The target is a DUF6299 domain-containing protein from Streptomyces.

Target sequence: MTETVTVDAPARLAADGNVTVSGTYRCADSKGPTFVSSSIGQKDSTNRYAIGGTVAECDGKVHRWENKSKPAPATLKRGKADVEATIVELRPMEGLGGLPLPHFHAALKKNVTLSKA

Starting minibinder sequence: DIYEFFKGRGFDIEELLEEAEEIAKELEFTEEEKKRAIEAIIKFLERLEKEKDEEYIRRSMNTLKNILRPILEVRKEIFEEERKRQ

This is the structural model for those sequences.
């Protein structure tokens, strides 16, 4: 079984500053809480902006994900951008008080257009 | 010490922990649950500080920032299950 995460083009920038990124995912054999994590960046900036996270169902079926967040200020603009999306499982480790470490099921970094929402 | 390590890599631990406390308050953690959750985050960062793979460190920190709320939501469920067993 192939685990995958995809990113839709375009990503959306709303007038209020909210950024929406979306796509599909498929995962299996998860032993703990699992999420689709995403971030967005632009070539003219050294900063990457976290765009939320979605709880993932790792049942072998294809699902959609959508993350929406209002990142820091107006440094993002319409045009070329890149999105990194990961399927990440949090697996408990001994000695961490129950806080698990990340285990990555899939990752994709994709060039997109950040378009008017 | 972890504060300087991560700040040198572009991550503000104070800001992260403040956000974690804010989320814990919204999720109605008890003071003890909040303390335990914050301590667990700090221990995770201490382990990450010892990693040699810089890409893994970057990905892990970005991921932690990206999904902090879901992480705490799951942690709250664990705390609630612990109380049921008491």
């Amino acid at each position: 079984m192939t685990e995958t995460v995809t990113v839709d083009a375009p990503a959306r920038l709303a007038a209020d500053g909210n950024v929406t990124v979306s796509g599909t995912y498929r995962c299996a054999d998860s032993k703990g809480p699992t999420f689709v994590s995403s971030s967005i960046g632009q070539k003219d900036s050294t900063n990457r902006y976290a765009i939320g996270g979605t709880v993932a169902e790792c049942d072998g079926k294809v699902h959609r994900w959508e993350n929406k967040s209002k990142p820091a200020p107006a440094t993002l603009k319409r045009g070329k951008a890149d999105v990194e999306a990961t399927i990440v499982e949090l697996r408990p480790m001994e000695g961490l008080g129950g806080l698990p470490l990340p285990h990555f099921h899939a990752a994709l970094k994709k060039n997109v257009t950040l378009s008017k929402a | 010490d972890i504060y300087e390590f991560f700040k040198g890599r572009g991550f503000d631990i104070e800001e992260l922990l403040e956000e974690a406390e804010e989320i814990a308050k919204e999720l109605e953690f008890t003071e003890e649950e909040k303390k335990r959750a914050i301590e667990a985050i700090i221990k995770f960062l201490e382990r990450l500080e010892k990693e040699k793979d810089e890409e893994y460190i970057r990905r892990s920190m970005n991921t932690l920032k990206n999904i902090l709320r879901p992480i705490l939501e799951v942690r709250k469920e664990i705390f609630e299950e612990e109380r049921k067993r008491q």

Every structure and outcome here reflects a computational prediction of the interface, and none was measured in a laboratory.

## Variant 1: R58->Q

In the starting design, which served as the first parent, R58 on helix 4 formed a salt bridge with target E84. The mutation R58->Q was predicted to be neutral, and the parent was retained. Glutamine found no lasting partner on the target, which suggested that this salt bridge had contributed little, as is common for charge pairs exposed to water.

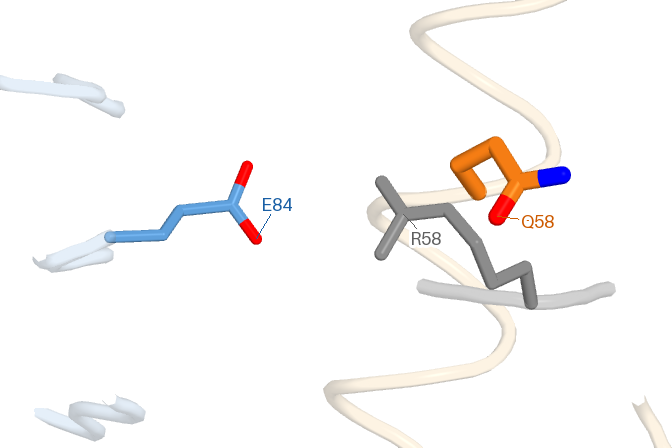
R58->Q beside target E84, with the old side chain in gray, the new one in orange and the target in blue. Throughout, dashed lines are the polar contacts of just the one model drawn; only those that persist from model to model count as bonds in the text.

## Variant 2: R75->F

Farther along helix 4, R75->F replaced an arginine that hydrogen-bonded to the backbone of target G97. The modelled interface improved greatly, and this variant became the parent. F75 lay against target L99 and P100, while binder I78 gained the same partners and binder I71 reached target P102. This target loop is rich in nonpolar side chains, and covering them with an aromatic ring was probably worth more than the lost hydrogen bond.

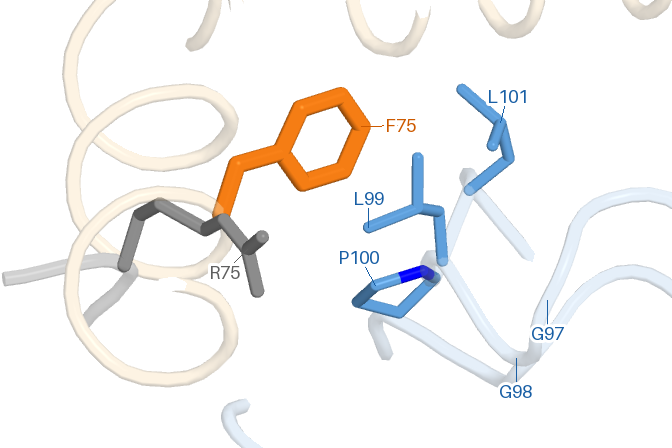
R75->F with the target loop from G97 to L101.

## Variant 3: A40->G

A40->G removed the methyl group with which this helix 3 position touched target L99. The mutation was computed to be unfavorable and was dropped. Glycine only grazed target L96 and L101, and binder I78 lost its contact with target L99. The methyl group may have helped seat the loop, although glycine's tendency to destabilize helices could also have mattered.

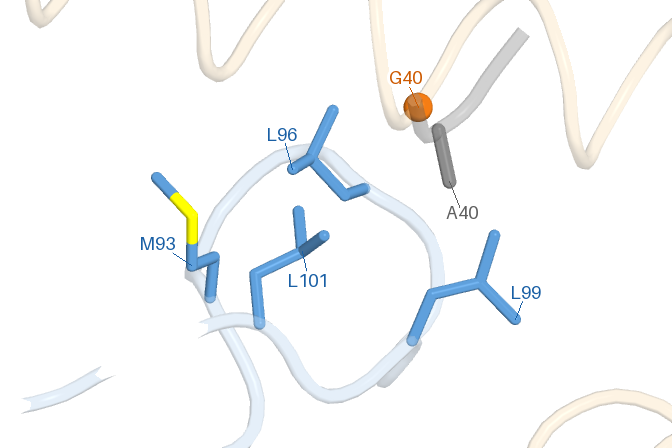
A40->G among target M93, L96, L99 and L101.

## Variant 4: F44->Y

F44, on helix 3 of the binder, rested against target M93, L101 and P102. Adding a hydroxyl group through F44->Y was predicted to be beneficial, and the tyrosine was carried forward. Y44 touched the same residues, so the contacts did not explain the gain. One possibility was that a polar tip suited a partly exposed edge of the site while the ring preserved the nonpolar packing.

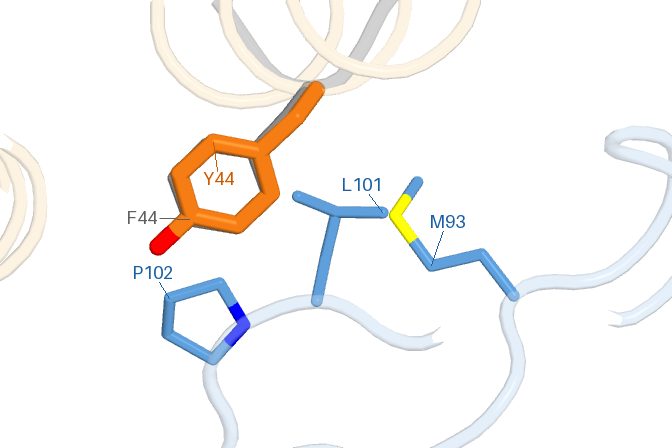
F44->Y with target M93, L101 and P102.

## Variant 5: Y44->N

Y44->N exchanged the ring lying on target M93, L101 and P102 for a short amide. The modelled interface deteriorated sharply, so tyrosine stayed. Asparagine reached only target L101. Elsewhere on helix 3, R36 lost target L99, and R47 lost both target M93 and its hydrogen bond to the E94 backbone. A large ring at position 44 appeared to support the fit of neighboring residues as well as its own.

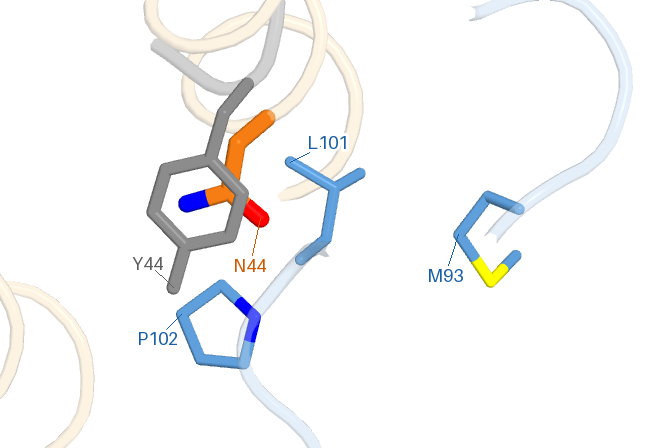
Y44->N beside target M93, L101 and P102.

## Variant 6: T63->Y + V74->I

T63->Y + V74->I enlarged two helix 4 residues. In the parent, T63 touched target V88 and F104, and V74 touched target P33, L90 and P100. The variant was expected to be a much weaker binder and was set aside.

The binder shifted on the target, with Y63 meeting target E84, T86, F104 and A107, and I74 keeping only P100. New hydrogen bonds joined binder Y44 to the target P102 backbone and binder Y56 to target H103, but those from binder N66 to target S37 and binder R36 to the target G97 backbone disappeared. Extra bulk probably displaced the helix, though neither mutation could be blamed alone.

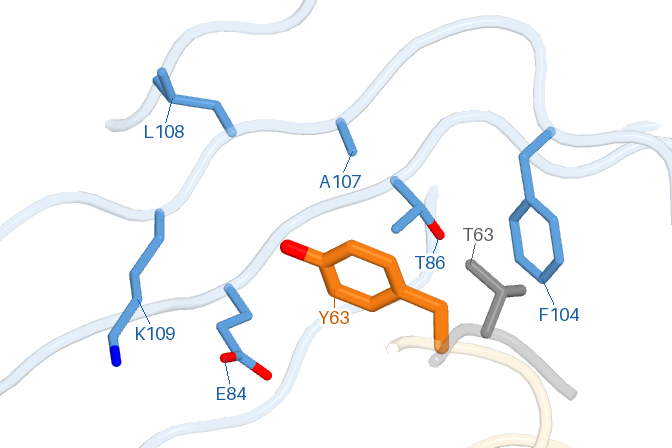
T63->Y near target E84, T86, F104 and A107, with the old binder laid onto the new pose.

## Variant 7: R59->N

Binder R59, on helix 4, lay across target T86, F104 and A107 and formed a salt bridge with E84. R59->N was predicted to be very harmful and was not kept. Asparagine made only glancing contact with target F104 and A107. Arginine seemed to suit this spot because its long chain could cover the strand surface while delivering a positive charge. That added packing may explain why it mattered more than binder R58.

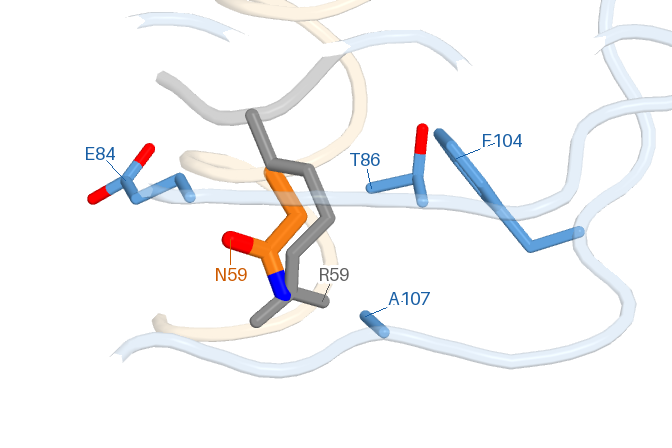
R59->N with target E84, T86, F104 and A107.

## Variant 8: Y56->K

Y56->K replaced a helix 4 ring that leaned on target F104. The change was predicted to be harmless, but it offered no advantage and the parent stood. Lysine made no persistent contact with the target. The tyrosine was apparently dispensable, perhaps because binder R59 and T63 also covered target F104.

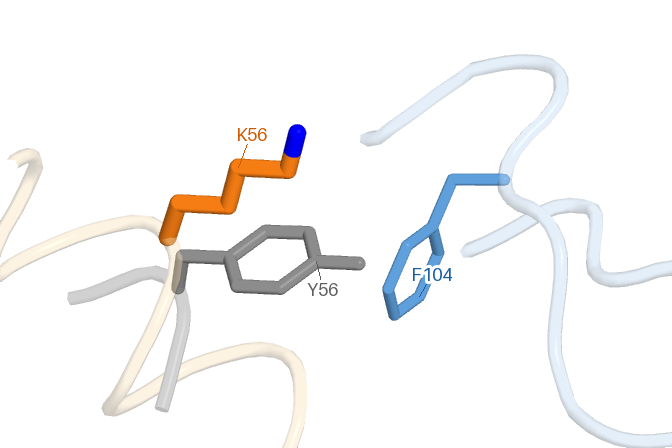
Y56->K next to target F104.

## Variant 9: T63->S + I78->L

Binder T63 contacted target V88 and F104, while binder I78 contacted target L99 and P100. Together, T63->S + I78->L were computed to be strongly unfavorable, and both were discarded. S63 kept target F104 and hydrogen-bonded to T86 but lost V88, and L78 kept only target P100. Binder R36 also let go of target G97 and L99, and binder R59 of target F104. The new hydrogen bond seemingly could not offset the thinner packing, although each mutation's share remained unknown.

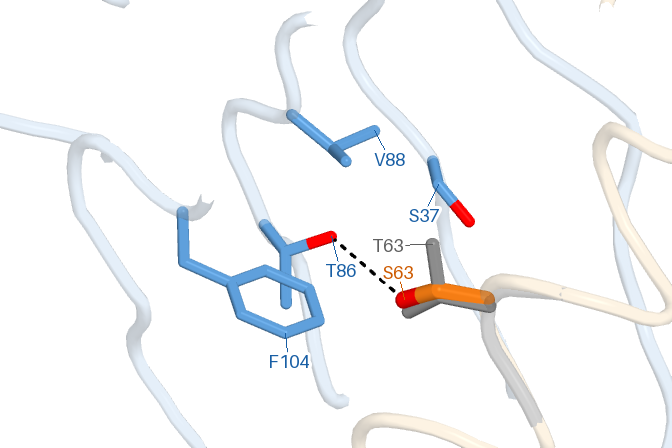
T63->S among target S37, T86, V88 and F104.

## Variant 10: F75->T

In the parent, the F75 ring spanned target L99, P100 and L101. With F75->T the modelled interface deteriorated, and phenylalanine was retained. Threonine touched only target L99, which in turn lost contact with binder R36 and I78. The hydrogen bond from R36 to target G97 also went. Taken with the earlier arginine, this suggested that position 75 needed a broad nonpolar surface, beyond simply being uncharged.

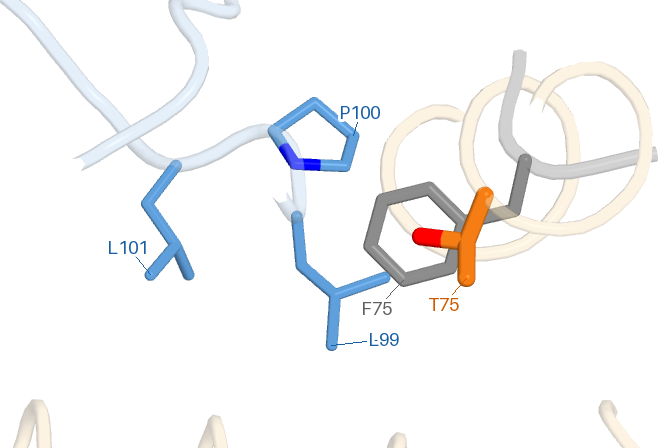
F75->T against target L99, P100 and L101.

## Variant 11: R47->E

R47->E reversed the charge of a helix 3 residue that touched target M93 and hydrogen-bonded to the backbone of target E94. The variant was expected to bind about as well as the parent, which remained in place. Glutamate kept the M93 contact without the hydrogen bond, and binder R36 lost target G97 and L99. These arginine contacts therefore looked optional, so their loss was unlikely to explain the earlier setbacks by itself.

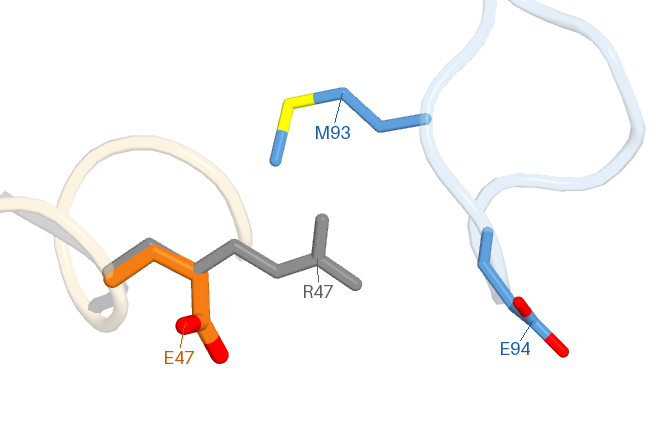
R47->E with target M93 and E94.

## Variant 12: Y44->F + I67->F

Y44->F + I67->F removed the hydroxyl from the ring on target M93, L101 and P102, and enlarged a helix 4 residue touching target V88. The pair was predicted to be deleterious and was not adopted. F44 kept the same partners, and F67 met target F35, S37 and V88. Binder T63 gained target P102, but binder N66, P70 and V74 lost target S37, F35 and P33, respectively. Undoing the mutation of variant 4 could account for the decline. The larger F67 may also have crowded its neighbors, and it did not make up the loss.

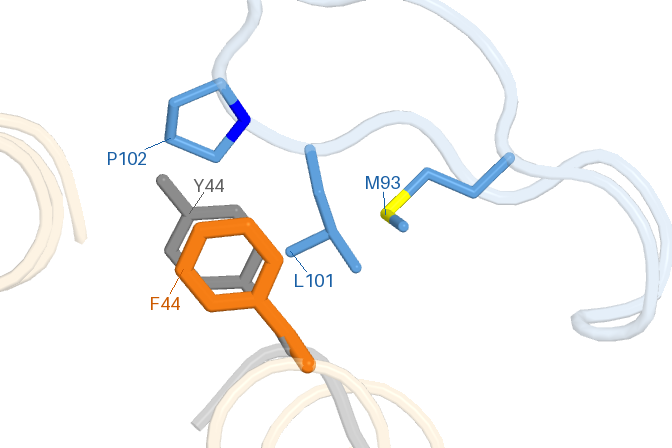
Y44->F beside target M93, L101 and P102.

## Variant 13: S60->A

S60 on helix 4 sat against target F104. After S60->A, the modelled interface was essentially unchanged, and the parent kept its serine. Alanine touched the same target ring, implying that the hydroxyl was unnecessary and either small side chain would serve.

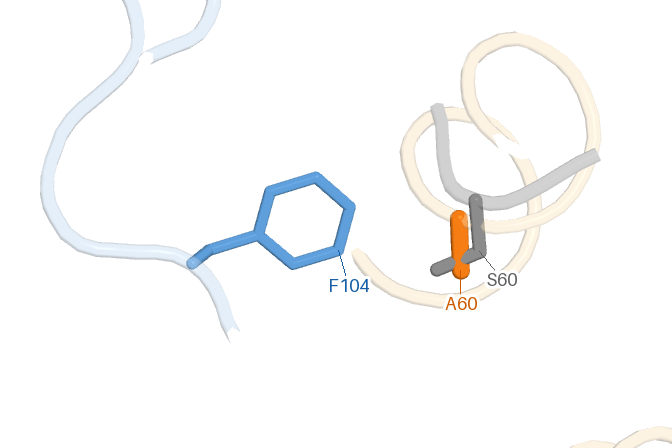
S60->A next to target F104.

## Variant 14: E55->K

E55->K reversed a charge on helix 4, where the glutamate had no consistent contact with the target. The mutation was predicted to be neutral and was left behind. Lysine did not engage the target either, so both side chains probably remained largely in solvent.

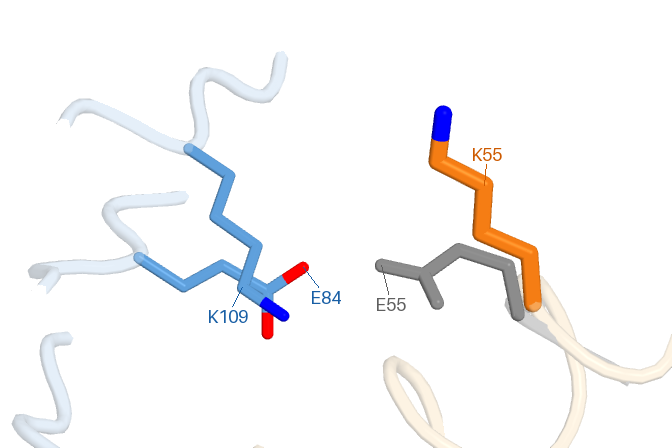
E55->K near target E84 and K109.

## Variant 15: K43->M + V74->M

Binder K43 on helix 3 touched target L96, and binder V74 on helix 4 fitted among target P33, L90 and P100. K43->M + V74->M was expected to give a weaker binder, so the parent was kept. Both methionines preserved those partners, and only the contact between binder R36 and target L99 was lost. Because that loss had been tolerated in variant 11, the contacts offered no clear explanation.

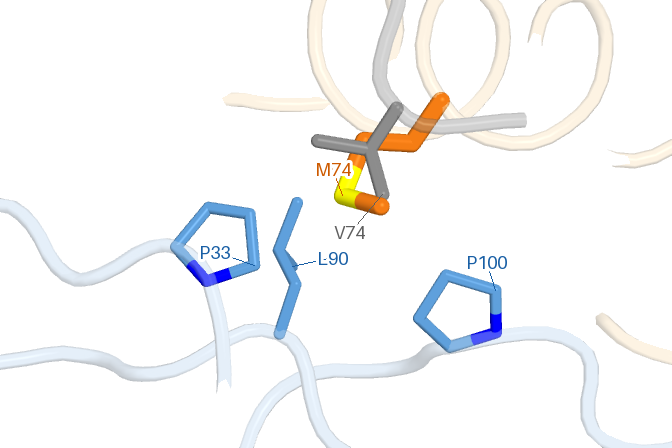
V74->M among target P33, L90 and P100.

## Variant 16: Y44->N + I78->L

Y44->N + I78->L altered the binder residues that covered target M93, L101 and P102, and target L99 and P100, respectively. This combination was predicted to be highly deleterious and was rejected. N44 merely brushed target L101, L78 had no stable partner, and binder I71 lost target P102. Y44->N had been very costly alone and could explain the result, leaving the effect of I78->L uncertain.

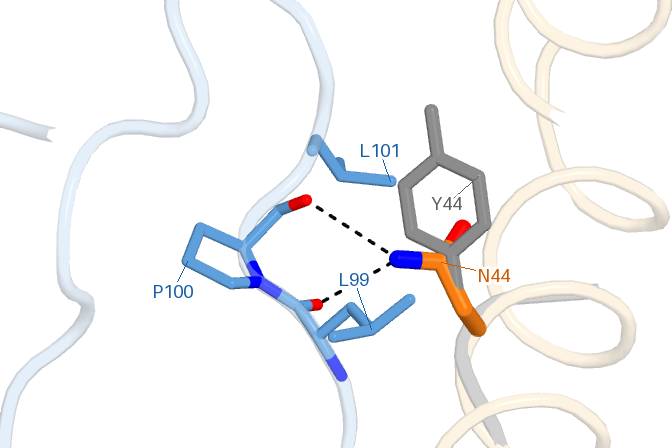
Y44->N with target L99, P100 and L101, the old binder superimposed on the new pose.

## Variant 17: E14->G + N62->V

In E14->G + N62->V, the old glutamate on helix 2 had no regular target contact, and the old asparagine on helix 4 only skimmed target R48. The pair was predicted to be helpful, and both mutations were kept. G14 remained out of contact, whereas V62 settled against target S39 and A50. Binder T63 gained target P102 and binder I67 gained target F35, while binder S60 lost target F104. Valine's compact nonpolar contact with the strands was a plausible cause, but neither mutation was tested alone.

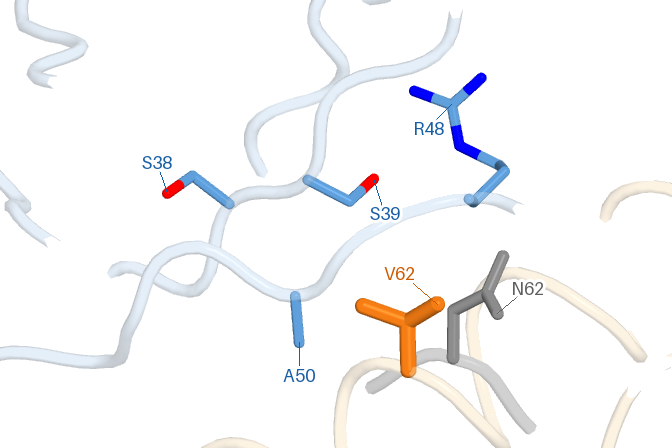
N62->V with target S38, S39, R48 and A50.

## What the predictions favored

The best design overall carried E14->G + F44->Y + N62->V + R75->F. Its interface was modelled with confidence, and it was expected to be a much stronger binder than the starting design.

Final sequence: DIYEFFKGRGFDIGELLEEAEEIAKELEFTEEEKKRAIEAIIKYLERLEKEKDEEYIRRSMVTLKNILRPILEVFKEIFEEERKRQ

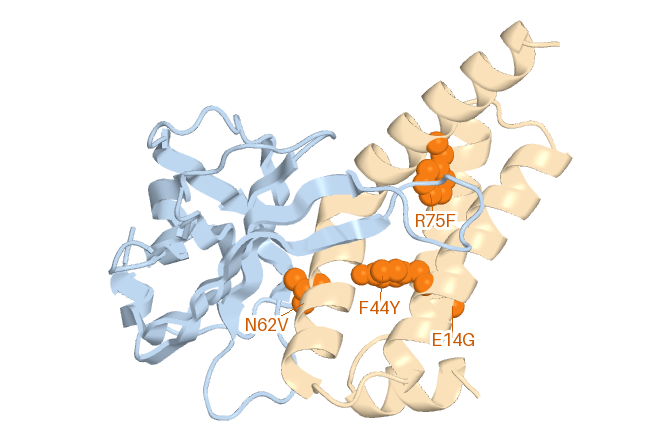
The final complex, with the target in pale blue, the binder in pale orange and the side chains that differ from the start as orange spheres.

The predictions favored nonpolar coverage of the target stretch from M93 to P102. The clearest preferences were for aromatic rings on the binder: phenylalanine at 75, and tyrosine ahead of phenylalanine at 44. Alanine was preferred to glycine at 40, and binder I71, V74 and I78 completed the packing, although their individual contributions were not isolated.

On the target's strands, the predictions favored a long, positive arginine at binder position 59, reaching target E84 and F104. The best model also placed compact side chains at binder positions 62, 63 and 67, with N66 hydrogen-bonding to target S37 and the nearby backbone. Binder positions 47, 55, 56, 58 and 60 tolerated the substitutions tried. The changes to avoid were short polar residues at 44, 59 or 75 and, less certainly because they came only in paired mutations, extra bulk at 63, 67 or 74, serine at 63 and leucine at 78.